# Side-chain changes in a nanobody against VirG

The starting design is a nanobody modelled against the bacterial regulatory protein VirG, with all three CDR loops resting on a patch of helices and neighbouring loops. Nothing here is measured in a lab: both the structures and the outcomes are computed.

Target sequence: MSARILVIDDDARLAGMVADYLGAAGFRVATSGTAREGEQRLRRESFDALVLDLMLPDGDGLEVCRRIRQGSDVPILMLTARGDAMDRVVGLEVGADDYLPKPFEPRELLARLRAILRRRGGAPADVLRFGRLEIDRGARRVLVDGEARSLTSYQYALLEALAQHAGRVMSRDALMDLTKGEPLEAFDRSVDVHVSRIRAAIEDDPRKPQRIITVRGAGYVFAKEQS

Starting design: QLQLVESGGGLVQAGGSMRLSCAASGFPGIFMMGWHRQAPGKQRELVAKIIDKRTDYDDSVKGRFTISRDNTKNTVYLQMNSLKVEDTAVYYCAAVALSGSWSRDYWGQGTQVTVSS

The two are predicted to dock like this:
């Protein structure tokens, strides 16, 4: 299952852009515009990490972080105004896992979020499990029945993209967009060729695939329920 | 001072190509950059946007226009191919960056693109 992130920030446009960006990176993202709404969601729903703005309309983000930490070990990335070292020290003292001063680049947000998820050492959010298949996002390793399977960097990224959107039909164009920036082999540019190679690595019988299903005329779907 | 400076506009024949550039200066960080356009008598509309490596396009320009960003120069480009008369507009560079607690829009002055038949 893809990691689920809660963004607590009253800047709705920024929260939306962050949600879209992280969604394209394979996260499931929810947003809350207030501290109260965010804390209510945390009581009712499970999240793998929080992105928490320091300045909220109904409270101090440091106090929100303190309250959350009283009942949860969920990784917290604080968004702070670019400030002095004291703001960073206080944030860490109240239990934040990392901080990100504003203004920031989207890659910096993604990198720090992945880092706090990775520091939990094999946290469930960093390992996607589908029956006997495990995708260790921290190590970029794929295991079936505990045995490592060999994939190229591009094939790993393609598998990760499919798995993060399990149950959704993904078009070839969508898959190409999600794997932009990964090196392609000079002679094998087709998504179909790489899916075939992934199947050879992870399916019990690649001729009768049960993990990555072809949807004729539409693309591929990663099965949500696998053995 | 925070500035977006467009360049590359002008006159081009239908079917031709043109590349717009927008240099951003003074920004400590930019979350999103993009291009909007405003044709005579019409409202300003989004043409393309880029967040990190993810690009999005208005349907009217898909396959013809390409947005890219050079982070080392903090510059965004719009490559416009197969230009049509209806692409005639003032093209505005836009950026979204945080100012204190809030995201803010920043706009360039605009550059005229005129496509003649």
């Amino acid at each position: 299952m893809s990691a689920r992130i809660l963004v607590i920030d009253d800047d709705a446009r920024l929260a939306g852009m962050v949600a879209d960006y992280l969604g394209a990176a394979g996260f499931r993202v929810a947003t809350s515009g207030t501290a109260r709404e965010g804390e209510q969601r945390l009581r009712r729903e499970s999240f793998d990490a929080l992105v928490l703005d320091l300045m909220l309309p109904d409270g101090d983000g440091l106090e929100v972080c303190r309250r959350i930490r009283q009942g949860s070990d969920v990784p917290i990335l604080m968004l702070t105004a670019r400030g002095d070292a004291m703001d960073r020290v206080v944030g860490l003292e109240v239990g934040a896992d990392d901080y990100l001063p504003k203004p920031f680049e989207p890659r910096e947000l993604l990198a720090r979020l992945r880092a706090i998820l990775r520091r939990r050492g094999g946290a469930p959010a960093d390992v996607l499990r589908f029956g006997r298949l495990e995708i260790d996002r921290g190590a970029r390793r794929v295991l079936v029945d505990g045995e490592a399977r060999s994939l190229t960097s591009y094939q790993y990224a393609l598998l990760e993209a499919l798995a993060q959107h399990a149950g959704r039909v993904m078009s070839r164009d969508a898959l190409m967009d999600l794997t932009k920036g990964e090196p392609l082999e000079a002679f094998d540019r087709s998504v179909d060729v790489h899916v075939s190679r992934i199947r050879a690595a992870i399916e019990d019988d690649p001729r009768k695939p049960q993990r990555i299903i072809t949807v004729r005329g539409a693309g591929y779907v990663f099965a949500k329920e696998q053995s | 001072q925070l500035q977006l400076v467009e360049s590359g506009g002008g006159l081009v024949q239908a079917g031709g190509s043109m590349r717009l550039s927008c240099a951003a200066s003074g920004f400590p960080g930019i979350f999103m950059m993009g291009w909007h356009r405003q044709a005579p008598g019409k409202q300003r509309e989004l043409v393309a946007k880029i967040i990190d490596k993810r690009t999005d396009y208005d349907d009217s320009v898909k396959g013809r226009f390409t947005i890219s960003r050079d982070n080392t120069k903090n510059t965004v480009y719009l490559q416009m191919n197969s230009l049509k008369v209806e692409d005639t507009a003032v093209y505005y560079c836009a950026a979204v960056a945080l100012s204190g607690s809030w995201s803010r829009d920043y706009w360039g002055q605009g550059t005229q693109v005129t496509v003649s038949s």

Numbering runs sequentially along each chain and follows no antibody scheme. CDR1 lies against the target's Met17, Val18 and the stretch from Pro103 to Pro106. CDR2 sits around the target's Tyr21, and CDR3 reaches its Asp10, Asp11, Arg13 and Leu14. Each trial makes one mutation in the template, meaning the best design so far.

## 1. W102R

Problem: Would W102R hurt the binder's grip on the target?

Solution: No, it is predicted to improve it. In CDR3, Trp102 rests against the target's Asp10 and Asp11, whereas Arg102 forms a salt bridge with Asp10. A positive charge probably suits this acidic spot better than a bulky aromatic ring. W102R enters the template.

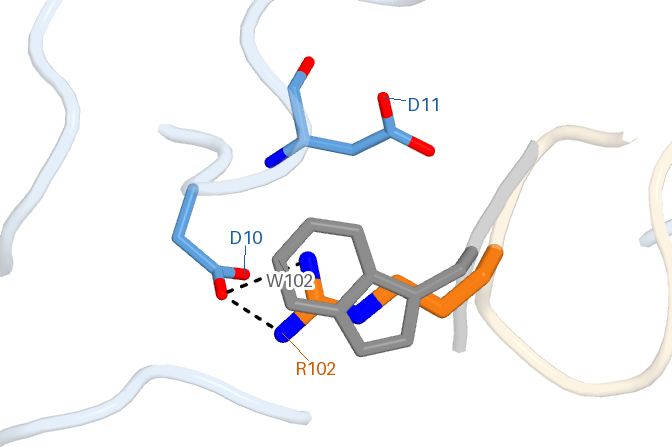
W102R, with the old side chain in gray, the new one in orange and the target's Asp10 and Asp11 in blue. The close-ups each come from a single predicted structure, whose polar contacts are dashed; a bond that most other predictions lack is treated as absent in the text.

## 2. G100D

Problem: Does binding go down after the G100D mutation?

Solution: Yes, predicted binding goes down. Gly100 in CDR3 only grazes the target's Lys102, and Asp100 only grazes its Pro103. Such faint contacts do not explain the loss, though the loop may need glycine's flexibility. Gly100 stays.

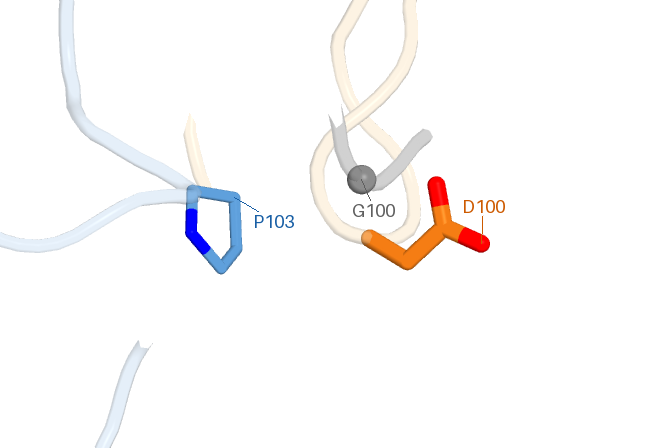
G100D near the target's Pro103, with the old binder overlaid on the new pose.

## 3. M32L

Problem: What does M32L do to the binder's affinity?

Solution: It lowers the computed affinity. Met32 in CDR1 leans on the target's helical Met17, while the leucine variant cannot be placed reliably. Both side chains are hydrophobic, so methionine's longer, unbranched shape may be what matters. The template is unchanged.

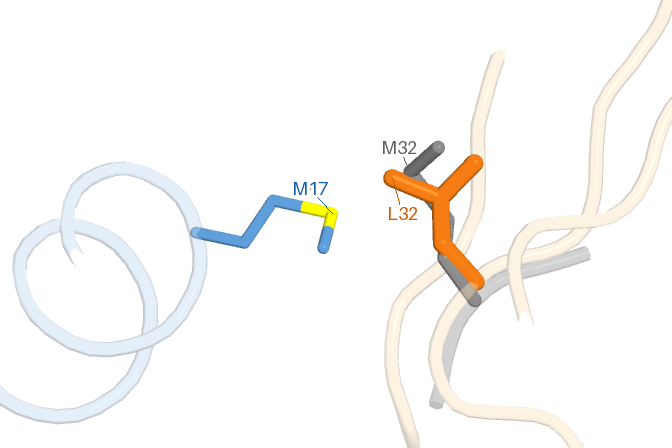
M32L beside the target's Met17.

## 4. F31I

Problem: Is the F31I variant better, worse or the same as the template at binding?

Solution: Far worse, by prediction. Phe31 in CDR1 nestles among the target's Met17, Val18, Phe104 and Pro106, and with isoleucine no dependable pose emerges. A smaller, branched side chain probably cannot cover this hydrophobic patch as the ring does. Phe31 stays.

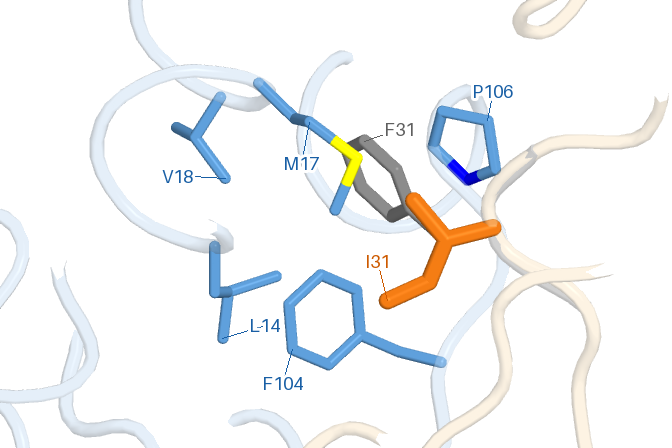
F31I overlaid on the earlier pose, among the target's Leu14, Met17, Val18, Phe104 and Pro106.

## 5. F31V

Problem: Would F31V loosen the binder's hold?

Solution: Yes, it is expected to weaken binding greatly. The ring that spans from the target's Met17 to its Phe104 is gone, and the binder's placement becomes uncertain. Valine is smaller still than isoleucine and presumably leaves a gap. The mutation is dropped.

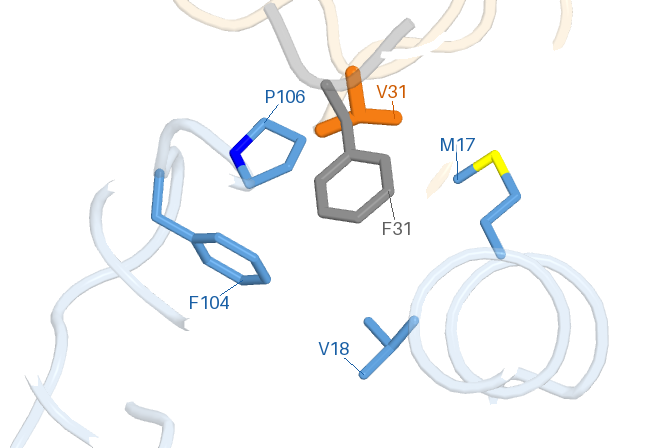
F31V with the target's Met17, Val18, Phe104 and Pro106.

## 6. D105Y

Problem: After D105Y, does binding to the target fall?

Solution: Yes, modelled binding falls sharply. The binder's Asp105, in CDR3, forms a salt bridge with the target's Arg13, and the tyrosine variant has no trustworthy pose. Losing the negative charge is a likely cause, although the added bulk could contribute. Asp105 is kept.

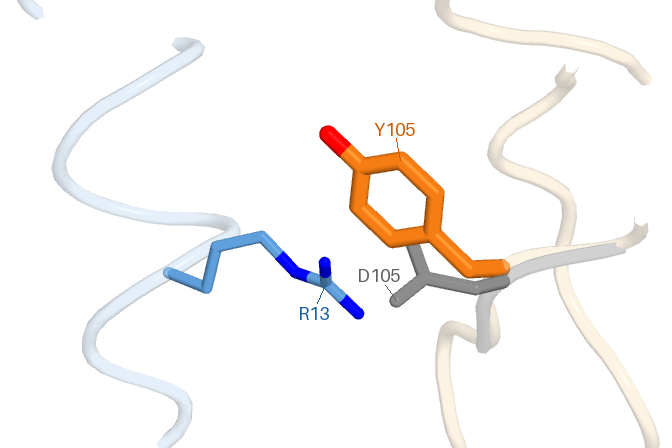
D105Y overlaid on the earlier pose, beside the target's Arg13.

## 7. F31L

Problem: How does F31L affect affinity for the target?

Solution: It greatly lowers predicted affinity. Where Phe31 fits against the target's Met17, Val18, Phe104 and Pro106, leucine gives no clear arrangement. Leucine branches farther from the backbone than isoleucine or valine, so the shared shortcoming seems to be the missing ring. The template keeps Phe31.

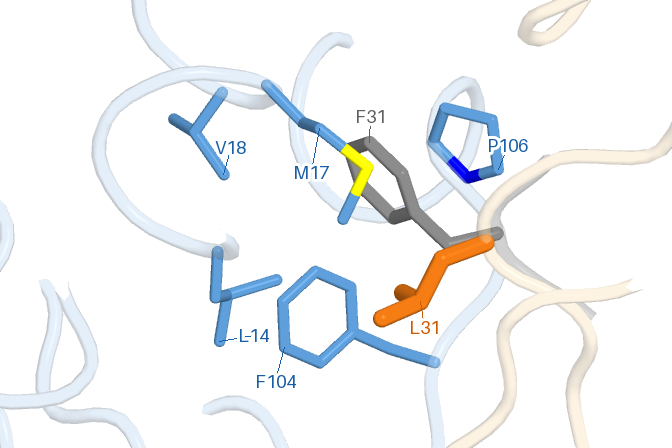
F31L overlaid on the earlier pose, among the target's Leu14, Met17, Val18, Phe104 and Pro106.

## 8. D52S

Problem: Does the D52S variant bind better, worse or the same as the template?

Solution: About the same, as computed. In this template, Asp52 of CDR2 hydrogen-bonds to the target's Tyr21 and touches both that residue and Pro106. Ser52 simply rests against Tyr21, which suggests that neither the hydrogen bond nor the charge contributes much. Asp52 stays in the template.

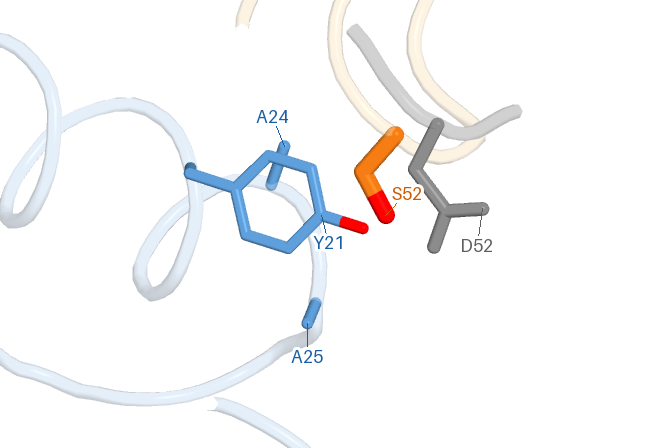
D52S near the target's Tyr21, Ala24 and Ala25, with the old binder overlaid on the new pose.

## 9. I30T

Problem: Would I30T weaken the binder's grip?

Solution: Yes, the predicted grip is much weaker. Ile30 in CDR1 makes a backbone hydrogen bond to the target's Glu105, and the threonine variant cannot be positioned with confidence. Threonine has the same backbone, so that contact does not explain the result. Isoleucine may help shape the loop around the binder's Phe31, and it is retained.

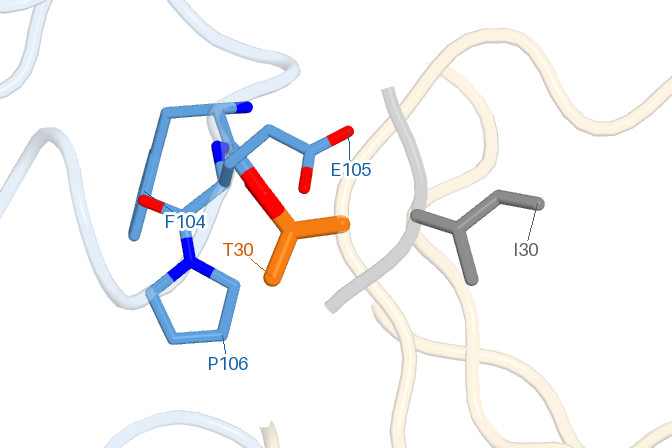
I30T beside the target's Phe104, Glu105 and Pro106.

## 10. S103L

Problem: Does binding drop after the S103L mutation?

Solution: No, predicted binding rises greatly. Ser103 in CDR3 hydrogen-bonds to the target's Asp11 and Arg13, including a backbone bond to Asp11. Leu103 instead lies against the helix bearing the target's Arg13, Leu14 and Met17. Burying this largely nonpolar surface probably gains more than hydrogen bonds that must compete with water. S103L joins W102R in the template.

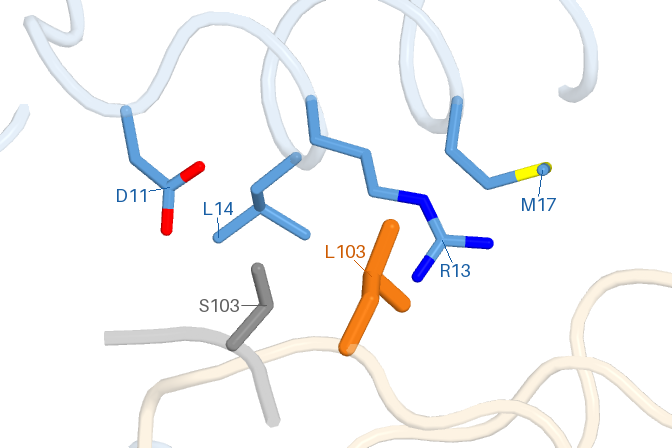
S103L with the target's Asp11, Arg13, Leu14 and Met17.

## 11. F31L

Problem: What does F31L do to affinity now that the template carries Leu103?

Solution: It lowers the modelled affinity steeply. The binder's Phe31 now touches the target's Leu14 and Tyr21 as well as its earlier partners, and the leucine variant again lacks a reliable pose. The added CDR3 packing apparently cannot make up for the ring. Phe31 stays.

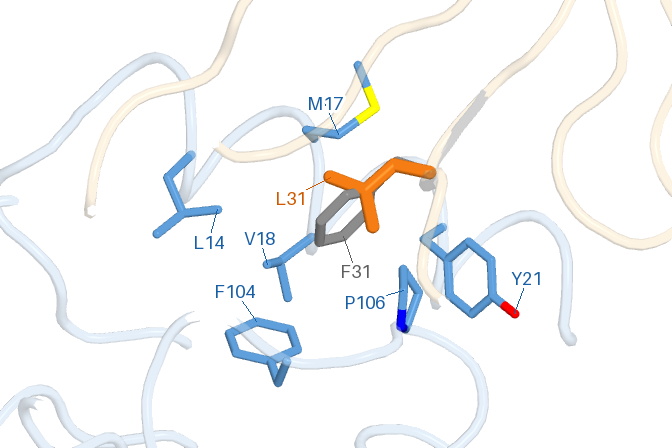
F31L overlaid on the earlier pose, among the target's Leu14, Met17, Val18, Tyr21, Phe104 and Pro106.

## 12. D52E

Problem: Is D52E better, worse or the same for binding, compared with the template?

Solution: Better, according to the prediction. By now the binder's Asp52 merely rests on the target's Tyr21, while Glu52 keeps that contact and reaches Ala25 on the same helix. Since the charge is unchanged and short, neutral serine makes little difference in trial 8, extra reach is the likely benefit. D52E is carried forward.

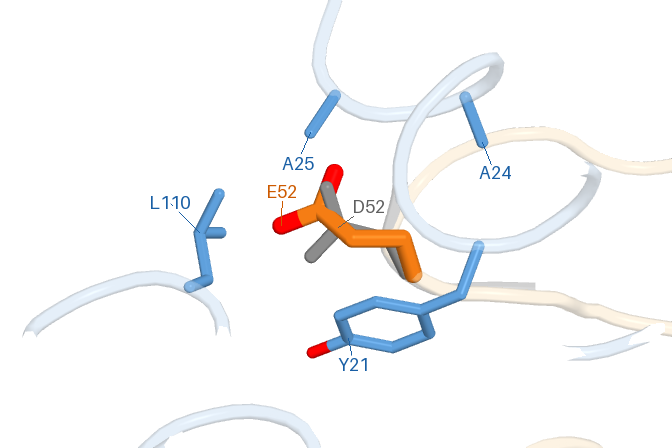
D52E with the target's Tyr21, Ala24, Ala25 and Leu110.

## 13. L98M

Problem: Would L98M hurt the binder's hold on the target?

Solution: No, binding is expected to hold about steady. Leu98 in CDR3 sits against the target's Leu14, Pro103 and Phe104. Met98 keeps these partners and adds the target's Lys102, which the binder's Ser101 now touches too. Either hydrophobic side chain seems adequate, and the extra contacts bring no clear gain. Leu98 remains.

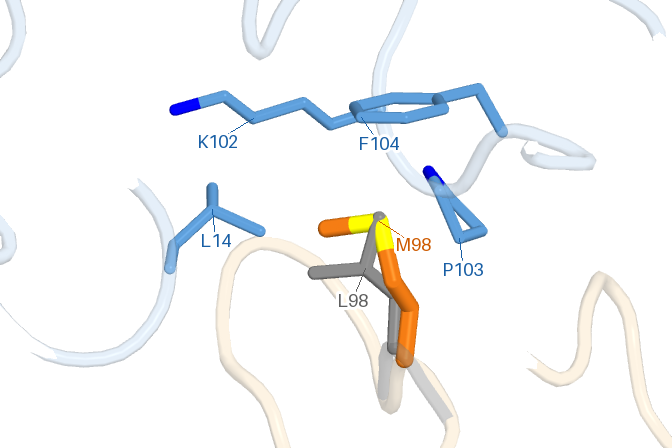
L98M beside the target's Leu14, Lys102, Pro103 and Phe104.

## 14. F31V

Problem: With Glu52 and Leu103 in the template, does binding go down after F31V?

Solution: Yes, computed binding goes far down. The binder's Phe31 links the target's Leu14, Met17, Val18 and Tyr21 on one side with Phe104 and Pro106 on the other. Valine is probably too short to bridge them, and the pose is left in doubt. The template is unchanged.

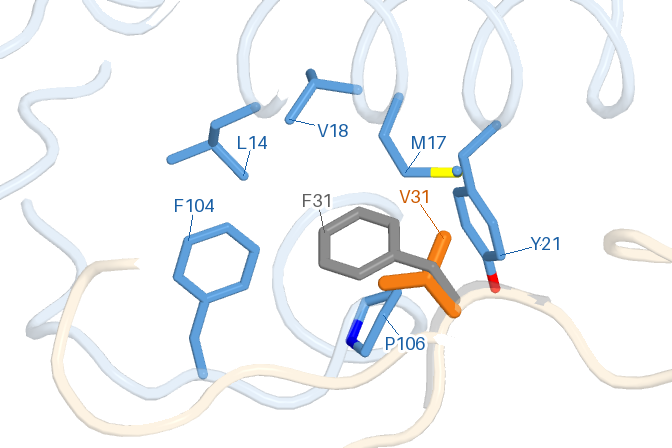
F31V overlaid on the earlier pose, among the target's Leu14, Met17, Val18, Tyr21, Phe104 and Pro106.

## 15. P28A

Problem: What does P28A do to the binder's affinity?

Solution: Nothing meaningful, as predicted affinity stays about level. Pro28 in CDR1 touches the target's Pro103, and Ala28 does likewise. A small nonpolar side chain appears to be enough, without proline's rigidity. The template keeps Pro28.

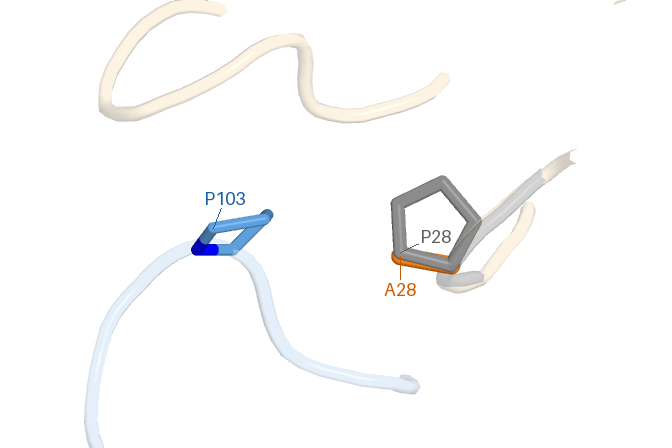
P28A beside the target's Pro103.

## The resulting design

The best design of the series carries D52E, W102R and S103L. It is predicted to bind far better than the start, and its interface is modelled with confidence.

Final design: QLQLVESGGGLVQAGGSMRLSCAASGFPGIFMMGWHRQAPGKQRELVAKIIEKRTDYDDSVKGRFTISRDNTKNTVYLQMNSLKVEDTAVYYCAAVALSGSRLRDYWGQGTQVTVSS

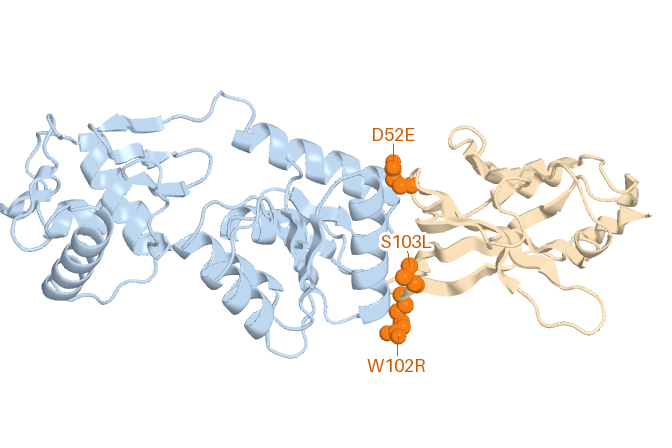
The whole final complex, with the target in pale blue, the binder in pale orange and the side chains that differ from the start as orange spheres.

## What VirG wants from a binder

The predictions favor a hydrophobic centre built around the binder's Phe31, whose ring lies between the target's Met17 helix and its Phe104 and Pro106. Around it they favor methionine at binder position 32, leucine at 103, and either leucine or methionine at 98.

Toward the edges, they favor the binder's Asp105 paired with the target's Arg13, and the longer glutamate at binder position 52. Arginine is preferred to tryptophan at binder position 102, although its salt bridge is absent from the final model. Binder position 28 accepts proline or alanine.

The mutations to avoid, by these predictions, are above all smaller aliphatic replacements for Phe31, tyrosine for Asp105 and threonine for Ile30. Leucine for Met32 and aspartate for Gly100 carry smaller but clear predicted costs.